# Side-chain swaps in an antibody Fv against a Pseudomonas immunity protein

The target was immunity protein 10 of a Pseudomonas polymorphic toxin system: MDSVKILIIKNGKRQSAELLCDSENLSITFVMADGYRNSYFGDDFYKCLGHVREDHRDVTFLCKGAKINVHPSTMSSQMSLGVKAYELTLGKQAFRSDLVSIFDYEENNLTNEPEVQEEFFMRWVESDISDE

The starting Fv, numbered sequentially along each chain, was: VH: QVQLQQSGPRLVRPSQTLSLTCAISGDSINSDGRYWSWIRQSPSRGLEWLGRTFYDESWRNEYAVSVKSRITVNPDTSRNQFTLQLNSVTPEDTALYYCARAKSNFNPFAFDYWGQGTLVTVSS VL: QSALTQPASVSGSPGQSITISCTGTSSDVRLIDDLTWYQQHPDKAPKVLLYYVRVRASGVSSRFSGSKSGNTASLTISGLQAEDQADYHCSSYDGSDGNVFGGGTKLTVL

Predicted starting complex, target first:
């Protein structure tokens, strides 16, 4: 349905790739310049992007959705289909100013393992500010 | 210390509007990451979330489907309070009404402070 | 019918451990992932015990713990005490209905 372009690094080469986001079926079709094309399904687009990255461990995805400390809330998952997510800091509350698009450019603290992001999220929940 | 102090009538006649007020002390109603809800409790339905107001670039509301056509929750920043209006009440709206705060963008339904409760009876 | 199902009552003796379950009634397992537990004594407002299944709210005893498996969340109370006698409610966000509560579980301490 909607097309989004992101930057990736494959075989040491920085290049553009396309993500075709289908909100009706909750899928992302990952398209590369060499003609590669495959679709990945999930509960929201953040999870779809996780499946893309799991299947392409040799690719670096230069976007916020691949960042270790970026995670949607339940509300942002349902209302934005996971396109909006919070950039989290241990020991600090998540404010609206921490909200980013999972497709925004990022080059630091990336992972192709969604479980690493989930582990960080649980650490953040357990470190959340309780004495305010 | 955060406190939520409720006020409003305890008896409302059928077809009238139920109106309750929740005054906030120890916090500001327009603080970021705050969610202000009304919840009721009855023997037949248990706890039931009715609706909320919160600030996100503007004041927003979210209402439970079961009451969406009859409910309004309004903030009043000048008095640091918020109100419930429930129109066209019936005896089935008889319940113990609470206001409550949630303080997390990730879990806006983890209510850490509650008002004292107001038992509202809807009867002729 | 609530989207979250709890047993109507459970009981235990002082010193024992007891578990209260909360099961989603739909196939949507997301309902359990951010589940909140409340304790409510008679004539008092509910008090949050746990959020995100297992994270204790400030001031809550470590005797209260939470876990989940599949579409069921569990609240466990170890070292049961007389003051634990109360109603216990589970709650979660359902995007179409907002907040939903289970029917509540009455814990009796024998």
């Amino acid at each position: 349905m909607d097309s989004v372009k992101i930057l990736i690094i494959k075989n040491g080469k920085r290049q553009s790739a396309e993500l075709l986001c289908d909100s009706e079926n909750l899928s992302i079709t990952f398209v590369m310049a060499d003609g590669y094309r495959n679709s990945y399904f999930g509960d929201d687009f953040y999870k779809c992007l996780g499946h893309v990255r799991e299947d392409h461990r040799d690719v670096t995805f230069l976007c916020k959705g691949a960042k270790i400390n970026v995670h949607p809330s339940t509300m942002s998952s349902q209302m934005s289909l996971g396109v909006k997510a919070y950039e989290l800091t241990l020991g600090k509350q998540a404010f609206r100013s921490d909200l980013v698009s999972i497709f925004d450019y990022e080059e630091n603290n990336l992972t192709n393992e969604p479980e690493v992001q989930e582990e960080f999220f649980m650490r953040w929940v357990e470190s959340d500010i309780s004495d305010e | 210390q955060v406190q939520l102090q409720q006020s409003g009538p305890r008896l409302v006649r059928p077809s009238q509007t139920l109106s309750l007020t929740c005054a906030i002390s120890g916090d500001s109603i327009n603080s970021d990451g705050r969610y202000w809800s009304w919840i009721r409790q009855s023997p037949s339905r248990g706890l039931e979330w009715l609706g909320r107001t919160f600030y996100d670039e503007s004041w927003r509301n979210e209402y439970a489907v079961s009451v969406k056509s009859r409910i309004t929750v309004n903030p009043d920043t000048s008095r640091n309070q918020f109100t419930l209006q429930l129109n066209s009440v019936t005896p089935e709206d008889t319940a113990l009404y609470y206001c409550a705060r949630a303080k997390s963008n990730f879990n806006p339904f983890a209510f850490d402070y509650w008002g004292q409760g107001t038992l509202v009876t809807v009867s002729s | 019918q609530s989207a979250l199902t709890q047993p109507a009552s459970v009981s235990g003796s002082p010193g024992q451990s007891i578990t209260i379950s909360c099961t989603g009634t739909s196939s949507d397992v997301r309902l359990i992932d951010d589940l909140t537990w409340y304790q409510q004594h008679p004539d008092k407002a509910p008090k949050v015990l746990l959020y995100y299944v297992r994270v204790r709210a400030s001031g809550v005893s470590s005797r209260f713990s939470g876990s989940k498996s599949g579409n069921t969340a569990s609240l466990t109370i170890s070292g049961l005490q007389a003051e634990d006698q109360a109603d216990y409610h589970c709650s979660s966000y359902d995007g179409s209905d907002g907040n939903v509560f289970g029917g509540g579980t009455k814990l009796t301490v024998l």

All structures and binding effects described here, however plausible, were computed rather than measured.

## The heavy-chain loops

The first step, heavy-chain F106W, enlarged a CDR-H3 residue that lay against target P72, S73, Y86, L88, A94, F121 and W124. Predicted binding held steady, and the starting design remained the parent. The tryptophan only grazed target W124, while light-chain R30 and Y51 gained contacts with target D43 and V125, respectively, which may have compensated.

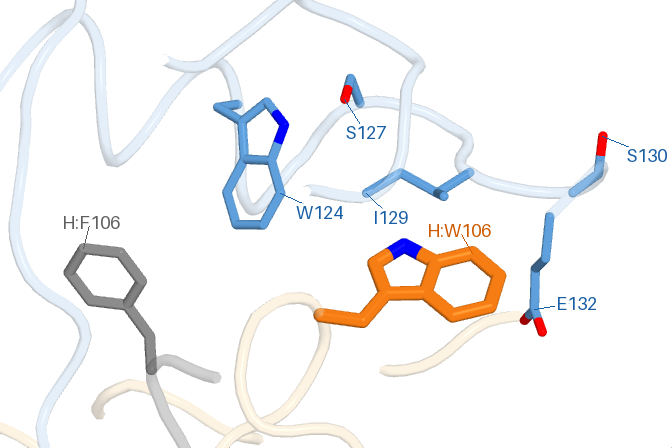
Heavy-chain F106W near target W124, with the old side chain gray, the new one orange and target residues blue. The close-ups each come from a single predicted structure, whose polar contacts are dashed; the text follows the consensus of the predictions, so the two can differ.

Heavy-chain D56Q replaced a CDR-H2 aspartate that formed a salt bridge with target R96. The modelled interface was plausibly less stable than the parent's. Glutamine could not be placed reliably, but loss of the charge pairing was a likely cause.

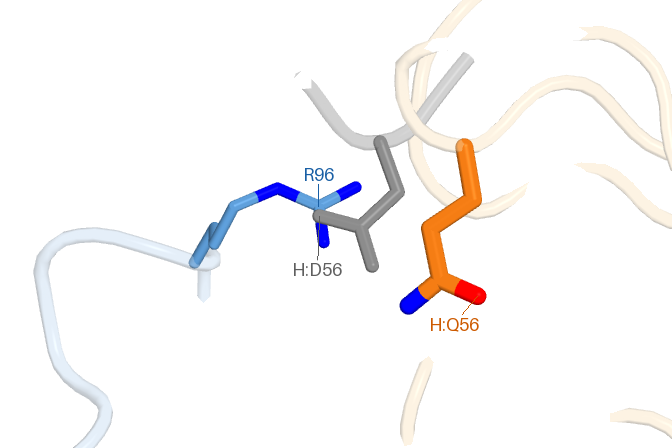
Heavy-chain D56Q beside target R96.

Heavy-chain Y35L changed a CDR-H1 tyrosine that had no consistent target contact. Carrying it, the binder improved in predicted binding and became the parent. Leucine settled against target M75, as did heavy-chain F54 and N105, suggesting better burial of the nonpolar methionine. Heavy-chain R34 also gained a salt bridge to target D131, although a hydrogen bond to target A94 and packing against L88 were lost.

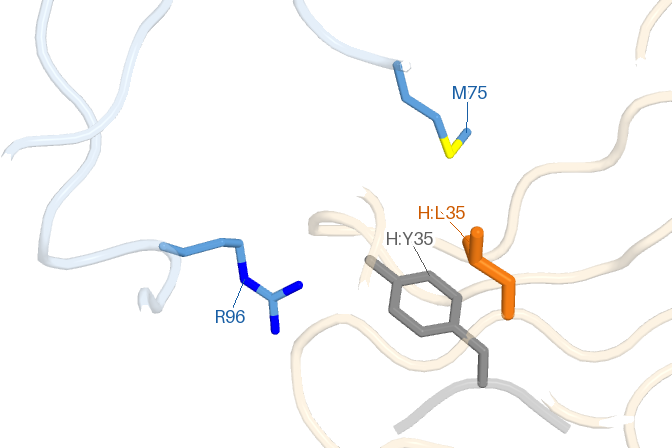
Heavy-chain Y35L with target M75 and R96.

Heavy-chain K103L replaced a CDR-H3 lysine resting against target D131. Computed binding deteriorated versus the parent. Leucine found no lasting partner, and heavy-chain N105 and F106 lost their respective hydrogen bonds to target Y86 and T74. A positive side chain probably suited this acidic spot and helped position the loop.

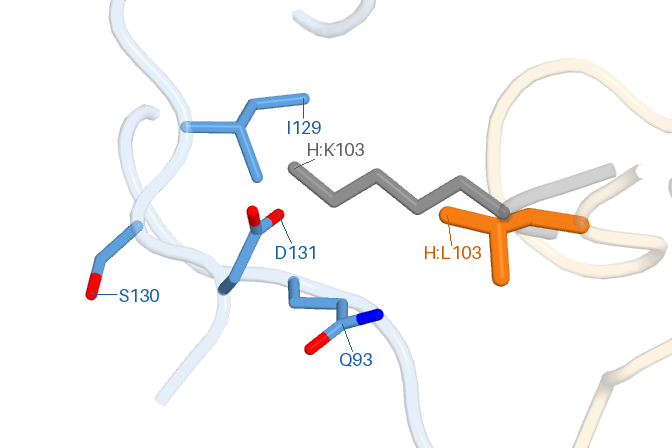
Heavy-chain K103L with target Q93, I129, S130 and D131.

Heavy-chain F106G removed the ring that touched target P72, S73, Y86, A94, F121 and W124. The resulting interface was predicted to be less stable. Glycine only skimmed this largely aromatic patch, and neighbouring loop residues lost contacts, consistent with an unfilled site and a looser backbone.

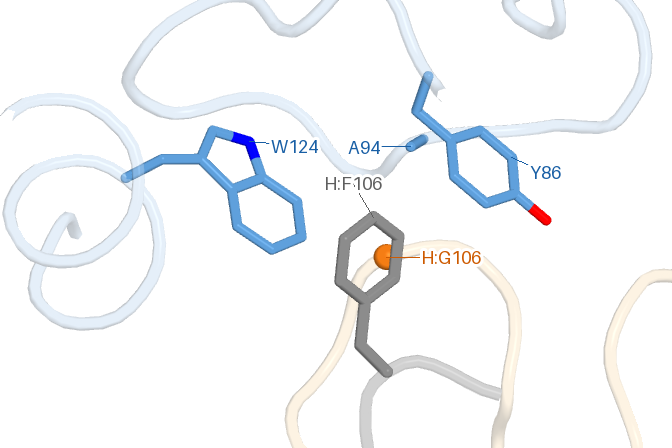
Heavy-chain F106G with target Y86, A94 and W124.

## Around target M75 and D43

The next step paired heavy-chain N105P with light-chain G95R in CDR-L3. The asparagine had hydrogen-bonded to target Y86 and held M75 through packing and a backbone hydrogen bond, while the glycine backbone had bonded to target Q78. With both swaps, the binder was greatly improved in predicted binding and became the parent.

Proline kept the target M75 contacts and added packing against S73 and a backbone hydrogen bond with T74. Arginine bonded to the target D43 backbone, while heavy-chain R34 and K103 lost touch with target D131. Proline may have fixed the loop in a shape suited to backbone pairing, though this step alone could not separate the swaps.

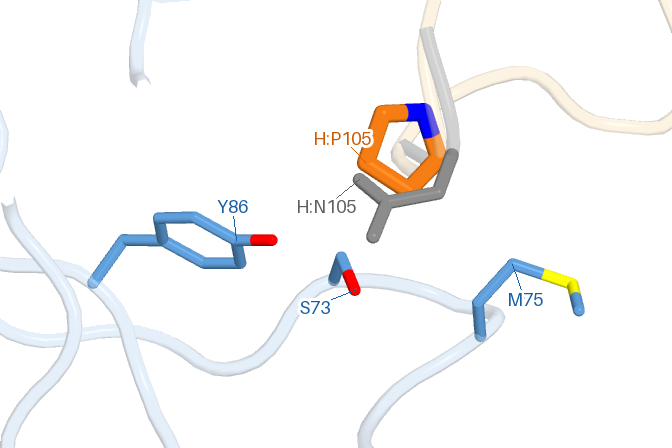
Heavy-chain N105P with target S73, M75 and Y86.

Heavy-chain P105K then replaced the proline lying along target S73, T74 and M75. Predicted binding deteriorated sharply versus the parent. Lysine retained only the M75 contacts, and a new salt bridge between heavy-chain E57 and target R96 did not make up the difference. This supported a role for proline's rigid ring.

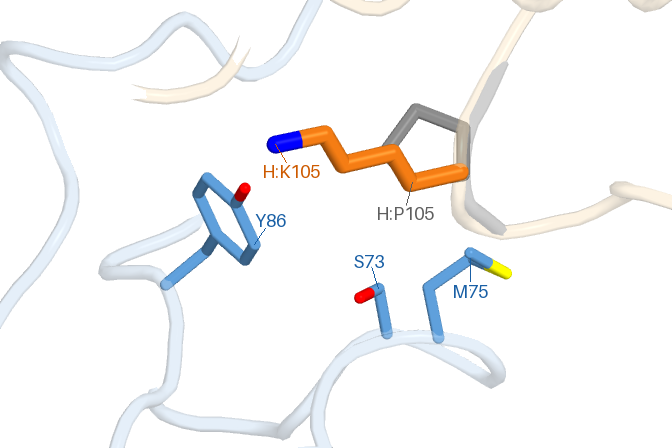
Heavy-chain P105K with target S73, M75 and Y86.

Heavy-chain F54I was combined with light-chain R95F. The CDR-H2 phenylalanine had covered target M75 and M79, and the arginine had bonded to the target D43 backbone. The modelled interface was plausibly less stable afterwards. Isoleucine held neither methionine, the new light-chain phenylalanine leaned on target Q78, and light-chain R30 lost its hydrogen bond to target S77. Either swap could have been responsible.

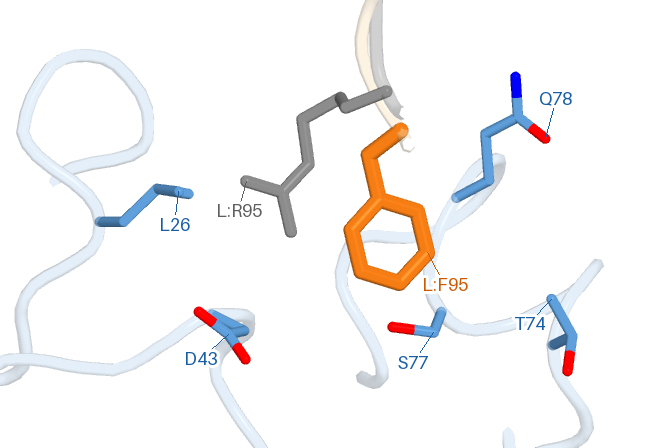
Light-chain R95F with target D43, T74, S77 and Q78.

Light-chain R30K/R95G replaced two arginines, hydrogen-bonded respectively to target S77 and the D43 backbone. Carrying the pair, the binder was essentially unchanged in predicted binding, and the parent was kept. Lysine merely brushed target D43, and glycine Q78. Because undoing light-chain G95R here cost little, heavy-chain N105P probably supplied most of their joint gain.

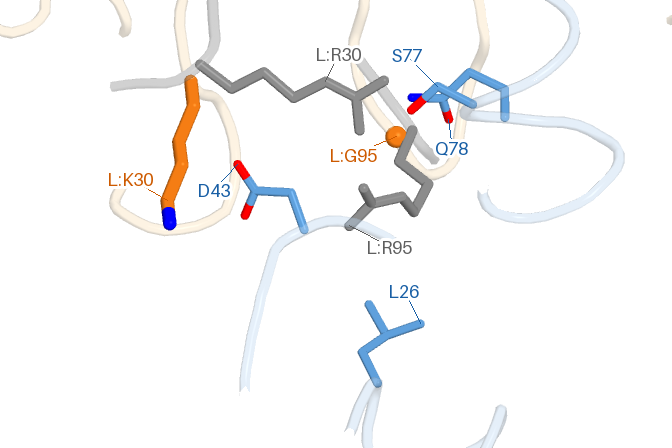
Light-chain R30K/R95G with target D43, S77 and Q78.

## The aromatic patch and its surroundings

Heavy-chain F106I put a branched aliphatic residue in place of the ring contacting target P72, S73, Y86, A94, F121 and W124. Computed binding fell far below the parent's. Isoleucine still reached target S73 and the three aromatics but lost P72, A94 and the backbone hydrogen bond to T74. Heavy-chain P105 also lost both backbone hydrogen bonds, so the altered shape probably disturbed the adjacent pairing.

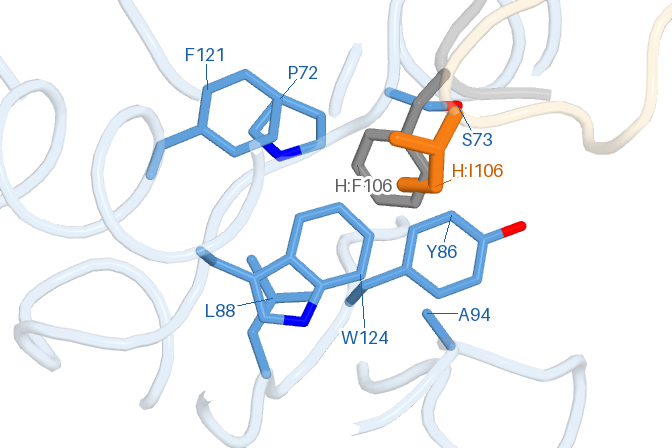
Heavy-chain F106I with target P72, S73, Y86, A94, F121 and W124.

Light-chain R30K was tested alone, changing the CDR-L1 arginine bonded to target S77. The interface was predicted to be about as stable as before, and the swap was not retained. Lysine made only marginal contact with target D43, suggesting that the lost hydrogen bond contributed little.

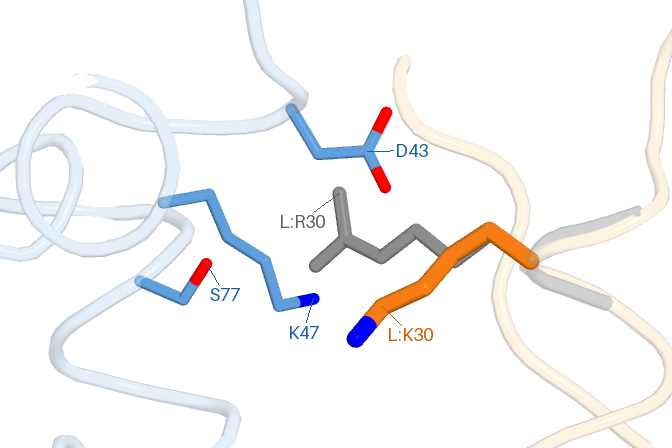
Light-chain R30K with target D43, K47 and S77.

Heavy-chain D32V replaced a CDR-H1 aspartate that lay against target F95 and R96, holding the latter by a salt bridge and a hydrogen bond to its backbone. With valine, the binder was impaired in predicted binding relative to the parent. The new residue made no persistent contact. Heavy-chain E57 paired with target R96 instead, but apparently could not replace the aspartate's combination of charge and hydrogen bonding.

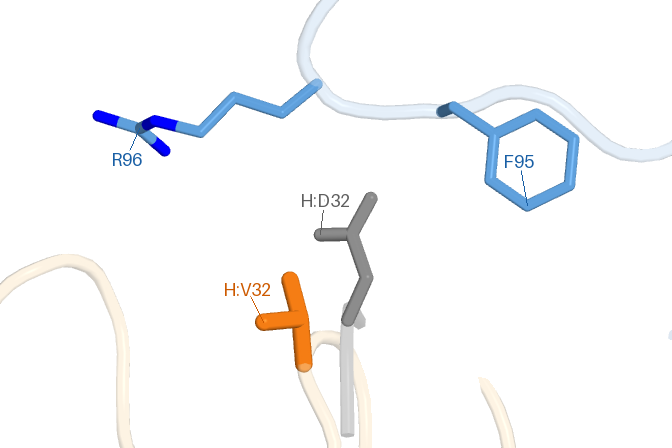
Heavy-chain D32V with target F95 and R96.

Heavy-chain F106R introduced a charge where phenylalanine had nestled among target Y86, F121, W124 and their neighbours. Predicted binding deteriorated versus the parent. The pose shifted, arginine lay against target W124 and V125, and heavy-chain P105 lost its backbone pairing. A flexible, charged side chain seemed poorly suited to this mostly nonpolar site.

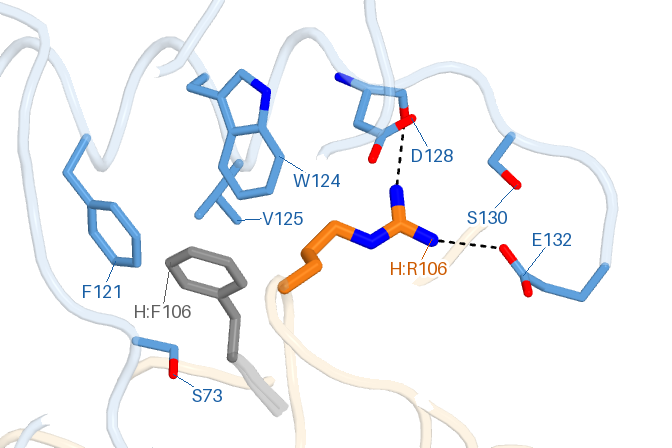
Heavy-chain F106R with target S73, F121, W124 and V125.

Light-chain D34L changed a CDR-L1 aspartate that only grazed target T74 in the parent. The modelled interface was plausibly more stable, and the swap was kept. Leucine touched target T74 just as lightly, so the contacts did not explain the gain. One possibility was that it avoided the cost of partly burying an unpaired charge.

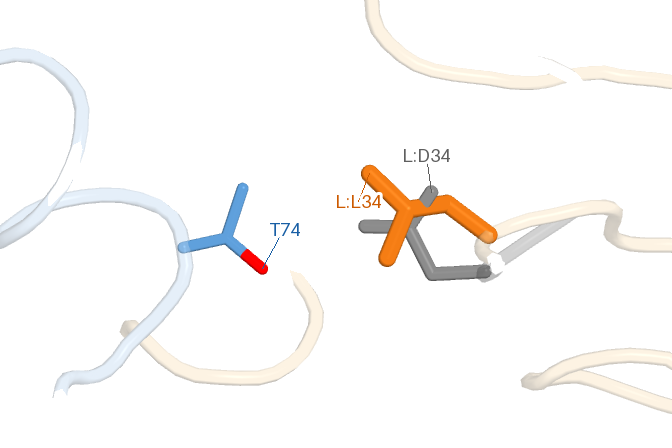
Light-chain D34L beside target T74.

## The interface as a whole

The best design carried heavy-chain Y35L/N105P and light-chain D34L/G95R. Its interface was modelled with confidence, and it was predicted to bind far better than the start.

Its sequence was: VH: QVQLQQSGPRLVRPSQTLSLTCAISGDSINSDGRLWSWIRQSPSRGLEWLGRTFYDESWRNEYAVSVKSRITVNPDTSRNQFTLQLNSVTPEDTALYYCARAKSPFNPFAFDYWGQGTLVTVSS VL: QSALTQPASVSGSPGQSITISCTGTSSDVRLIDLLTWYQQHPDKAPKVLLYYVRVRASGVSSRFSGSKSGNTASLTISGLQAEDQADYHCSSYDRSDGNVFGGGTKLTVL

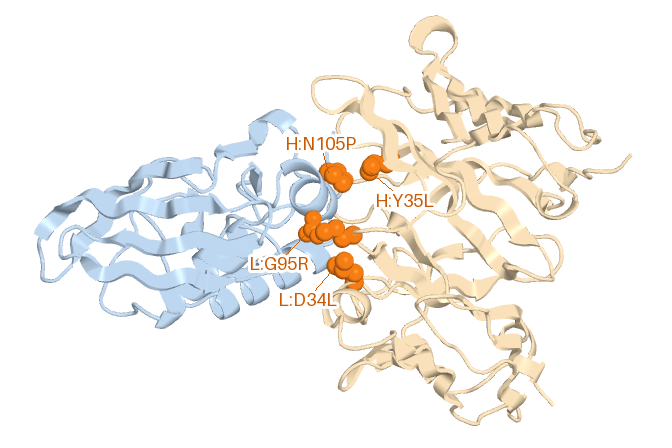
The final complex, with the target pale blue, the binder pale orange and side chains differing from the start as orange spheres.

The predictions favored an interface built around heavy-chain CDR-H3, with proline at 105 pairing with the backbone of target T74 and M75, and phenylalanine at 106 against target Y86, F121 and W124. Tryptophan at 106 was tolerated in the starting design, whereas glycine, arginine and especially isoleucine were unfavorable in later parents, as was lysine at 105.

Around that core, they favored nonpolar cover for target M75 from heavy-chain L35 and possibly F54, and leucine over aspartate at light-chain 34. The charges to avoid removing were heavy-chain D32 and D56, near target R96, and heavy-chain K103, near target S130 and D131. The light-chain arginines at 30 and 95 appeared less important, since lysine and glycine there left predicted binding about the same.